Client: The site on this RidA family protein mixes exposed hydrophobic side chains with charges, amides and backbone groups. How can a nanobody cover the greasy parts while giving the polar ones partners in place of water?

The target is: MHLERVHVSDDAERQLGFSQAVKVGETLWVSGAVSWDENLNPLHVGDMVGQMRQIYGALGELLKRFDRGMDAIVKETVFATDLDLALKNTEVRRDFFPDDKFPASTWVEVKRLAHPDLLLEVEIVAQL

The starting nanobody is: EVQLVESGGGLVQAGGSLRLSCVASGITLSSHFMAWYRQPPGNERDWVATIWSELTVYADSVKGRFTVSRDNAKNTLYLQMNSLEPEDTATYYCWDNKNNIWGQGTLVTVSS

Modelled complex:
């Protein structure tokens, strides 16, 4: 079985000890996406909808590197620091999942994420 | 203007300690992804330690001897270096990932 590590920010990933994604056969295992720029500075601070759009947009850009769209996502897990706020804004996701082709989905509230300005984290598994 | 200025380098005997400071102006360091690097004489720049929010990570060669910390009130990044060895001799630089800026460096010489 061939294993390929996929990176977006090589220095940060090496220093913090993770890969953005790992491709194993035709399955893509993706680290939790959060709302930050390429320099790991949080974006859309205090703005749940903005963070959702940043996250799902970034996941879409990652999948484009494999000639796939958002419908390649088979499973997502959504971690939120304020689950009520996240659930009030789930309609935003319709802009990213055409024809209501949503993945299997788990939503949970967590005490905190890796950076205090991050409100949401989405990890996925995609079938390429 | 954004600037980082290192200080605290000098000559120290093996087994000794130094604390380096990196003072920032024009930016607030409170949660930035920042790192210490070092460049031994005649060699490439090596990563030493990273701080991001409250997470700290160290190169294996310094783990247990060096501690990175940040004082937000003083807008200053620190590197506490204990149990220094001659191979720690280098110019030490702080780096701010957000703005991709480096300080000018501070020389640490560890004598045997």
């Amino acid at each position: 079985m061939h294993l390929e590590r996929v990176h977006v920010s090589d220095d940060a990933e090496r220093q913090l000890g993770f890969s953005q994604a790992v491709k194993v056969g035709e399955t893509l295992w993706v680290s939790g996406a959060v709302s930050w720029d390429e320099n790991l500075n949080p974006l859309h601070v205090g703005d749940m909808v903005g963070q959702m759009r940043q996250i799902y947009g970034a996941l879409g850009e990652l999948l484009k590197r494999f000639d796939r769209g958002m419908d390649a996502i088979v499973k997502e897990t959504v971690f939120a620091t304020d689950l009520d706020l996240a659930l009030k804004n789930t309609e935003v996701r319709r802009d990213f999942f055409p024809d209501d082709k949503f993945p299997a989905s788990t939503w949970v509230e967590v005490k905190r994420l890796a950076h205090p300005d991050l409100l949401l984290e989405v990890e996925i598994v995609a079938q390429l | 203007e954004v600037q980082l200025v290192e200080s605290g380098g000098g000559l120290v005997q093996a087994g000794g300690s130094l604390r380096l400071s990196c003072v920032a102006s024009g930016i607030t360091l409170s949660s930035h992804f920042m790192a210490w690097y070092r460049q031994p004489p005649g060699n490439e720049r090596d990563w030493v330690a990273t701080i991001w929010s409250e997470l700290t990570v160290y190169a294996d060669s310094v783990k247990g001897r060096f501690t990175v910390s940040r004082d937000n009130a003083k807008n200053t990044l620190y590197l506490q270096m204990n149990s220094l060895e001659p191979e720690d001799t280098a110019t030490y630089y702080c780096w701010d990932n957000k703005n991709n800026i480096w300080g000018q460096g501070t020389l640490v010489t560890v004598s045997s």

Consultant: We can compare each mutant with the working design, the best one so far. Every structure and verdict on binding here is predicted, and none is measured. Numbering is sequential along each chain, without an antibody scheme.

At the start, the binder's Y37, W47 and T50 hydrogen-bond to Q15 on a target helix. Binder F33 lies between that helix and a target loop carrying L40, while binder W52 spans from that loop to another carrying H115.

Client: What happens with F33→W in CDR1 and W52→F in CDR2?

Consultant: The pair is expected to reduce affinity. F33 originally rests against the target's A12, Q15, L16 and L40. W52 touches target W36, L40, A114 and H115 and hydrogen-bonds to the L40 backbone, which a phenylalanine side chain cannot do. The mutant has no reliable bound structure, and neither change can be blamed alone.

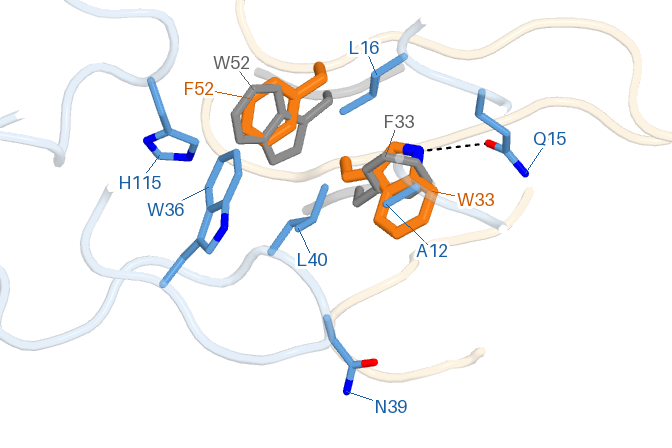
F33→W and W52→F near target Q15, W36, L40 and H115, with old side chains gray, new ones orange and target residues blue. Each close-up shows one of several predicted models, with close polar atoms joined by dashes; the text goes by what most predictions agree on, which may be fewer bonds.

Client: And L55→H in CDR2 with W95→F in CDR3?

Consultant: Predicted affinity falls sharply. L55 only grazes target L16, as W95 does target Q15, and the mutant cannot be placed with confidence. Such faint contacts do not explain the loss.

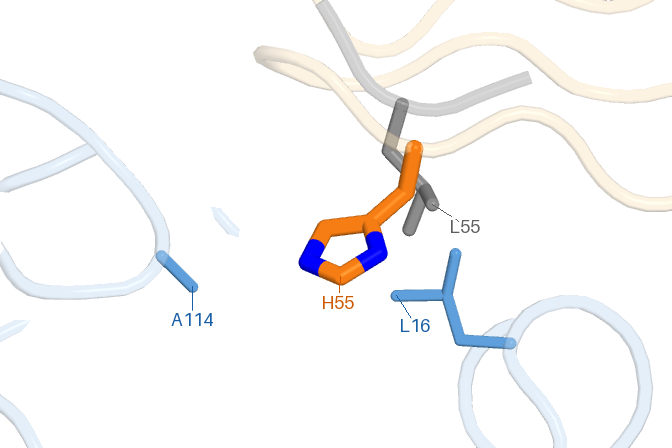
L55→H beside target L16 and A114.

Client: What about E54→Y in CDR2?

Consultant: It is expected to reduce affinity. Glutamate's salt bridge to target R112 gives way to a ring lying against R112, A114, H115 and P116. Binder S53 gains a hydrogen bond to the target's A114 backbone, while binder K98 loses its backbone bond to target N39. Apparently the gains do not repay the losses.

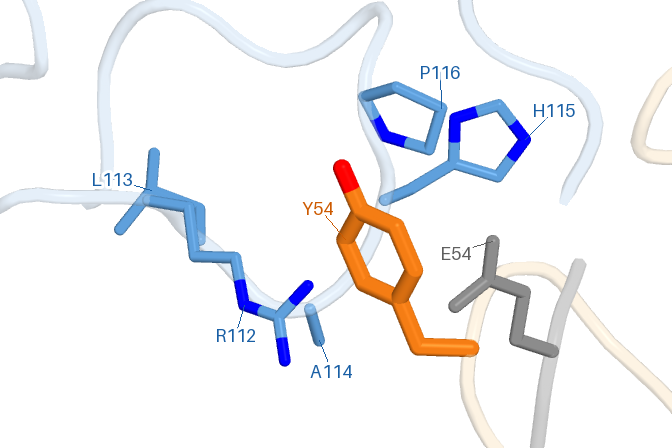
E54→Y beside target R112 through P116.

Client: Next door, S53→G?

Consultant: Lower affinity is expected. Serine sits against target H115, and the glycine mutant has no dependable pose. Removing the side chain may cost that contact or loosen CDR2 in this setting.

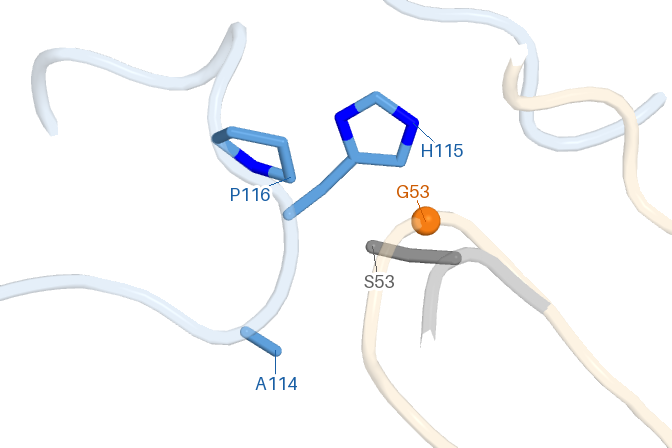
S53→G near target A114, H115 and P116.

Client: How does L55→W fare?

Consultant: It is expected to reduce affinity greatly. Leucine just brushes target L16, and with tryptophan no convincing complex emerges. There may be too little room for a large ring.

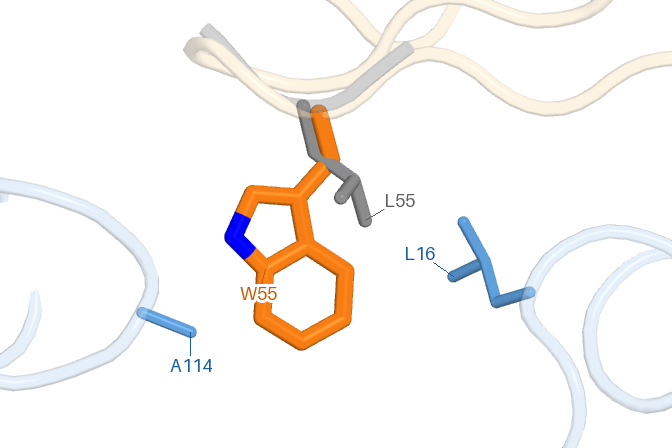
L55→W beside target L16 and A114.

Client: And K98→F in CDR3?

Consultant: A large drop in affinity is predicted. Lysine lies against target N41, and its backbone bonds to target N39. The mutant's placement is uncertain, but a rigid nonpolar ring plausibly suits these amides poorly.

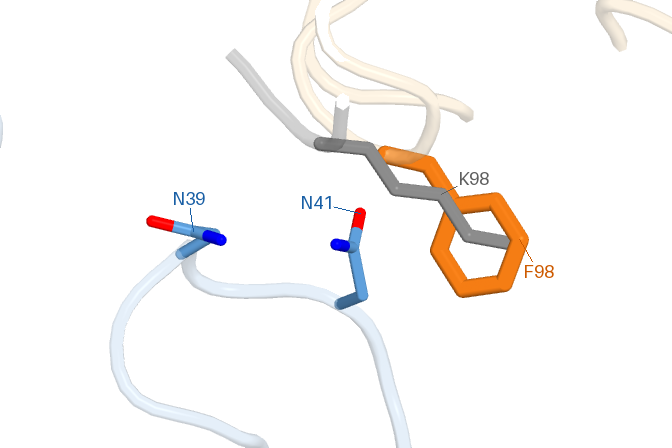
K98→F near target N39 and N41.

Client: What of F33→L with L55→F?

Consultant: Together they are expected to reduce affinity, so the starting sequence remains the working design. The ring against the target's helix and L40 is removed, and another is added where leucine skims target L16. With no trustworthy pose, and both changed at once, their effects cannot be separated.

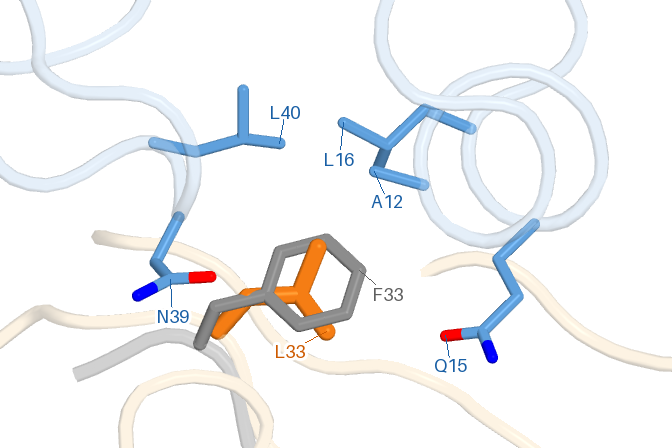
F33→L among target A12, Q15, L16, N39 and L40.

Client: What does N97→R do in CDR3?

Consultant: It is expected to enhance affinity, and it enters the working design. Asparagine bonds to the backbone of target N39. Arginine still lies against N39 but reaches target D11 to form a salt bridge, a likely source of the gain. Binder S53 also bonds to the target's A114 backbone, and binder L55 settles against target L16. In exchange, binder F33 loses contact with target Q15, and binder K98 its backbone bond to N39.

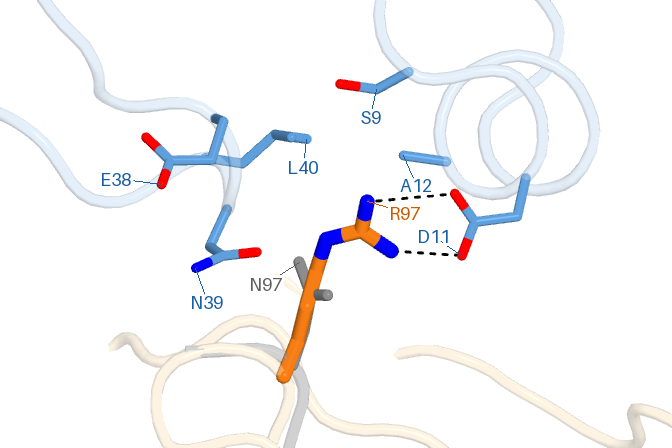
N97→R near target S9, D11 and N39.

Client: And E54→Y on this background?

Consultant: Now higher affinity is predicted, and the change is kept. In this working design E54 has no stable target contact, so tyrosine covers target R112, A114, H115 and P116 without sacrificing a salt bridge. That probably explains the reversal: a change's value depends on what the old residue is doing.

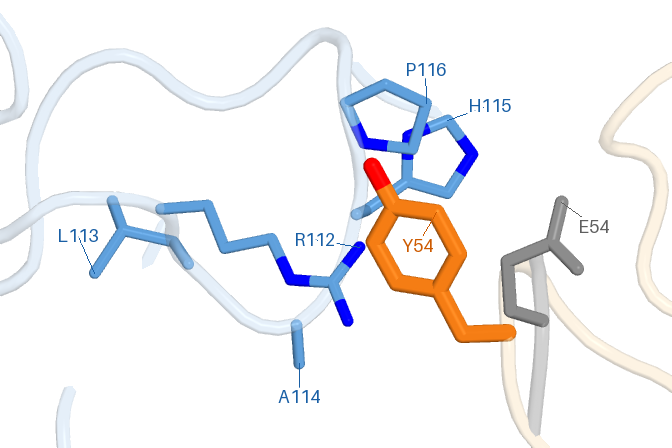
E54→Y alongside target R112, A114, H115 and P116.

Client: What about V57→N in CDR2?

Consultant: Expected affinity is essentially unchanged, so valine stays. Its packing against target Q15 becomes a hydrogen bond to that residue's backbone, and binder F33 and T50 gain contact with Q15. The cost of taking an amide out of water may cancel the benefit.

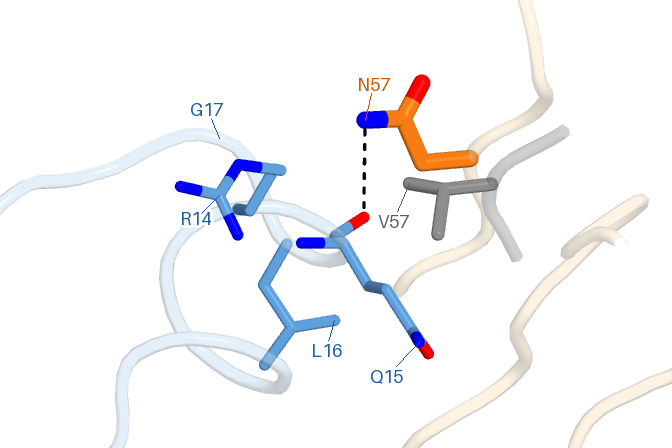
V57→N beside target R14 through G17.

Client: How does S53→G fare with R97 and Y54 present?

Consultant: Here it is expected to enhance affinity, and it is carried forward. Serine's bond to the target's A114 backbone disappears, and glycine hardly meets that loop. However, binder Y54 now bonds to A114 backbone to backbone, and binder W52 reaches target L118. Binder S31 stops packing against target H115, and binder R97 loses a hydrogen bond to target N39. Glycine's flexibility may pay only once its neighbors, perhaps the tyrosine, hold CDR2 in place.

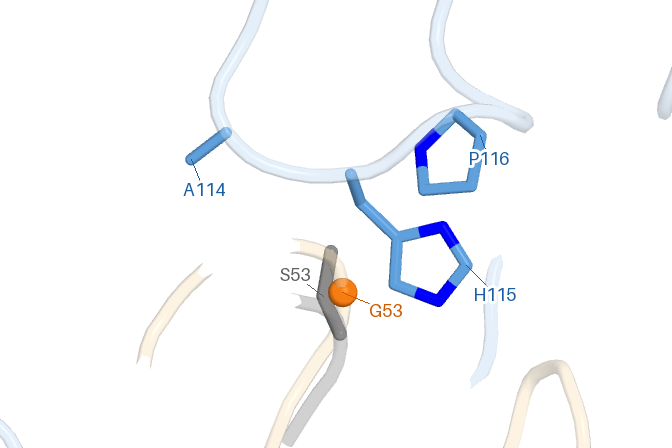
S53→G alongside target A114, H115 and P116.

Client: And L29→I in CDR1 together with V57→N?

Consultant: Predicted affinity rises, and both join the working design. Neither residue at 29 holds a target contact. N57 trades valine's contact with target L16 for a bond to the Q15 backbone, while binder F33 and T50 close against Q15 and binder W52 against L16. Since V57→N alone is neutral on the earlier background, the gain could reflect I29, the presence of G53, or the combination.

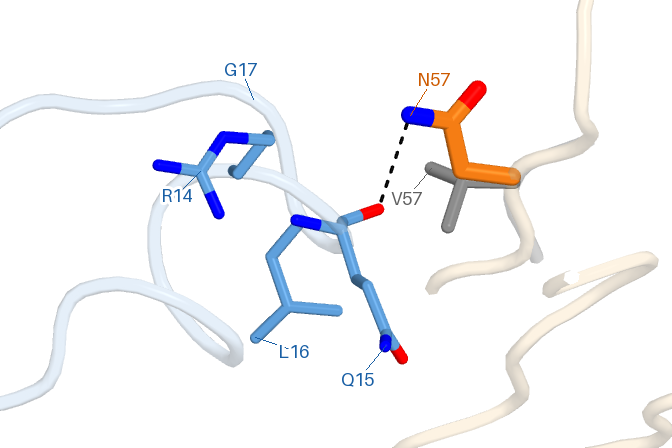
V57→N near target R14, Q15, L16 and G17.

Client: What follows from H32→Y in CDR1?

Consultant: It is expected to reduce affinity. Both rings merely graze target N41, so the contacts offer no explanation.

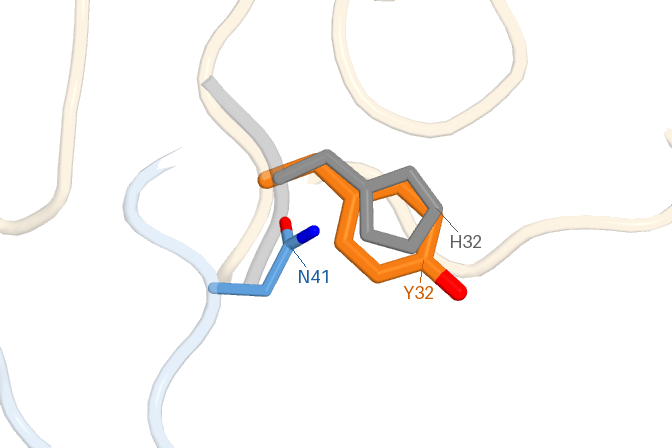
H32→Y beside target N41.

Client: How about S31→N in CDR1 with T50→D in CDR2?

Consultant: Much weaker binding is predicted, with no reliable pose. S31 bonds through its backbone to target H115, and T50 both touches and hydrogen-bonds to target Q15. Burying a negative charge beside Q15 could be costly, although the asparagine may contribute too.

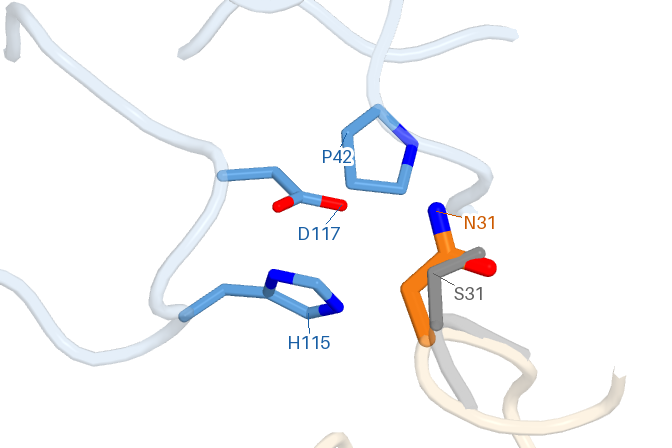
S31→N, with the mutant laid onto the earlier design's pose, near target P42, H115 and D117.

Client: And Y54→I?

Consultant: Affinity is expected to fall. Isoleucine keeps the backbone bond to target A114 and still touches R112 and A114, but misses H115 and P116. The ring's reach along this loop seems to matter.

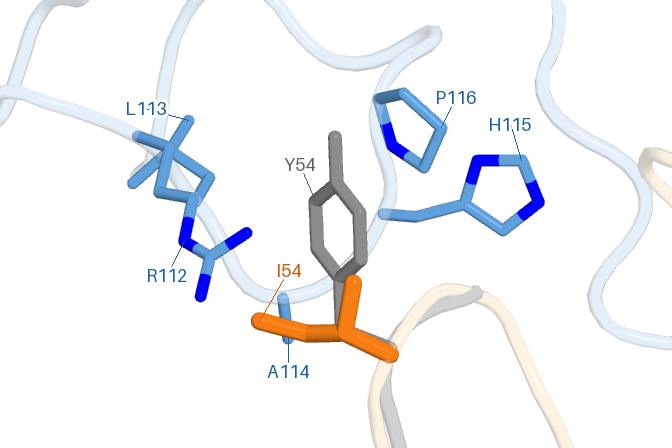
Y54→I beside target R112 through P116.

Client: What does H32→F do?

Consultant: That change is expected to reduce affinity. The faint contact with target N41 vanishes, and binder L55 shifts from target A114 to L16. With tyrosine also unfavorable, histidine may be helping to shape the binder's own loops.

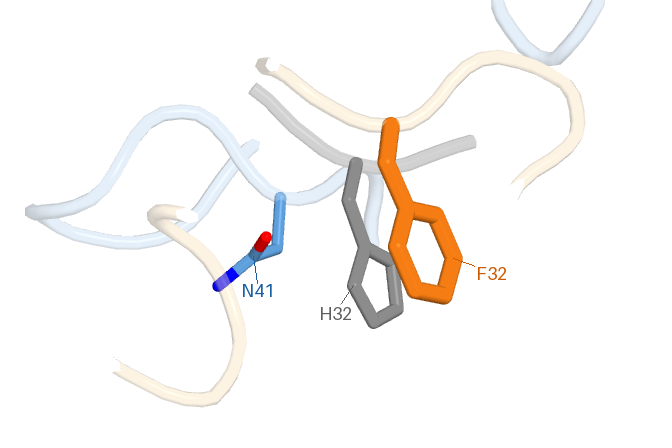
H32→F near target N41.

Client: What about N57→H with K98→L?

Consultant: The prediction is reduced affinity. Histidine lies against target Q15, L16 and G17 but lacks asparagine's bond to the Q15 backbone. Leucine preserves lysine's contact with target N41 while removing its charge. Either change could be responsible.

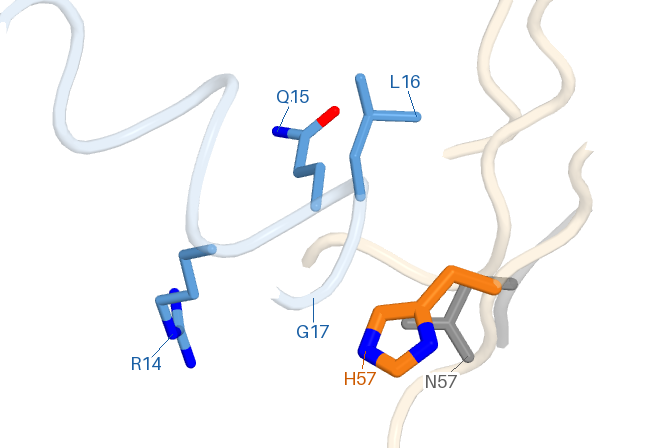
N57→H beside target R14 through G17.

Client: And W52→V?

Consultant: It is expected to reduce affinity severely. Tryptophan touches target L16, W36, L40, A114, H115 and L118 and bonds to the L40 backbone, whereas valine reaches only L16. Binder F33 and T50 also stop packing against target Q15. New contacts from binder S31 to target H115 and P116, and from binder L55 to L16, apparently cannot replace the indole.

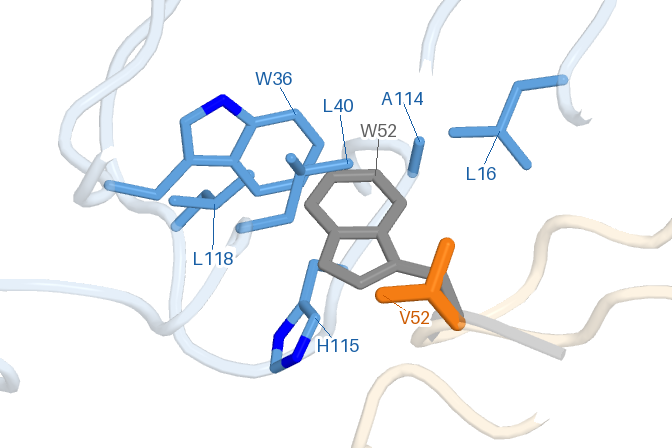
W52→V among target L16, W36, L40, A114, H115 and L118.

Client: Which design comes out best overall?

Consultant: The one carrying L29→I, S53→G, E54→Y, V57→N and N97→R. Its interface is confidently modelled, and its expected affinity is far above that of the start.

Its sequence is: EVQLVESGGGLVQAGGSLRLSCVASGITISSHFMAWYRQPPGNERDWVATIWGYLTNYADSVKGRFTVSRDNAKNTLYLQMNSLEPEDTATYYCWDRKNNIWGQGTLVTVSS

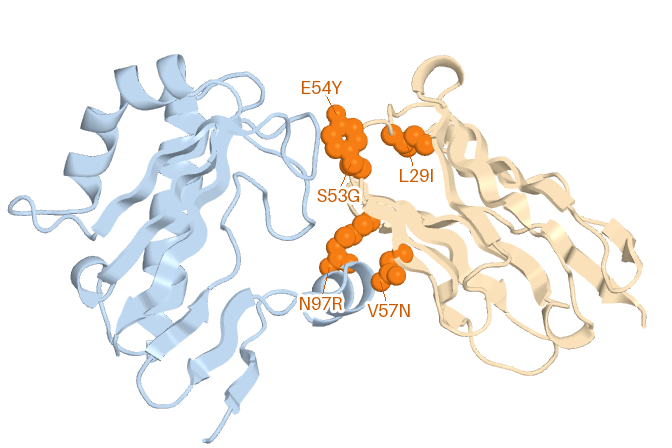
The whole final complex, with the target pale blue, the binder pale orange and side chains that differ from the start as orange spheres.

Client: So what does this target want from a binder?

Consultant: The predictions favor tryptophan at binder position 52, covering the hydrophobic center and bonding to the target's L40 backbone, with F33 alongside. Around target Q15 they favor neutral hydrogen-bonding partners: binder Y37, W47, T50 and N57, the last beneficial only in the mutant that also introduces I29. They also favor a long positive side chain at 97 to reach target D11, and tyrosine at 54 along the target loop from R112 to P116, with glycine at 53. Those last two depend on context, since each is unfavorable alone in the starting design.

They argue against a small residue at 52, tryptophan at 55, phenylalanine at 98, and tyrosine or phenylalanine at 32. Aspartate at 50 and replacements for F33 are suspect, though seen only in paired changes. Overall, they favor rings where the target offers a broad surface to cover, and polar partners where it presents amides, charges or free backbone.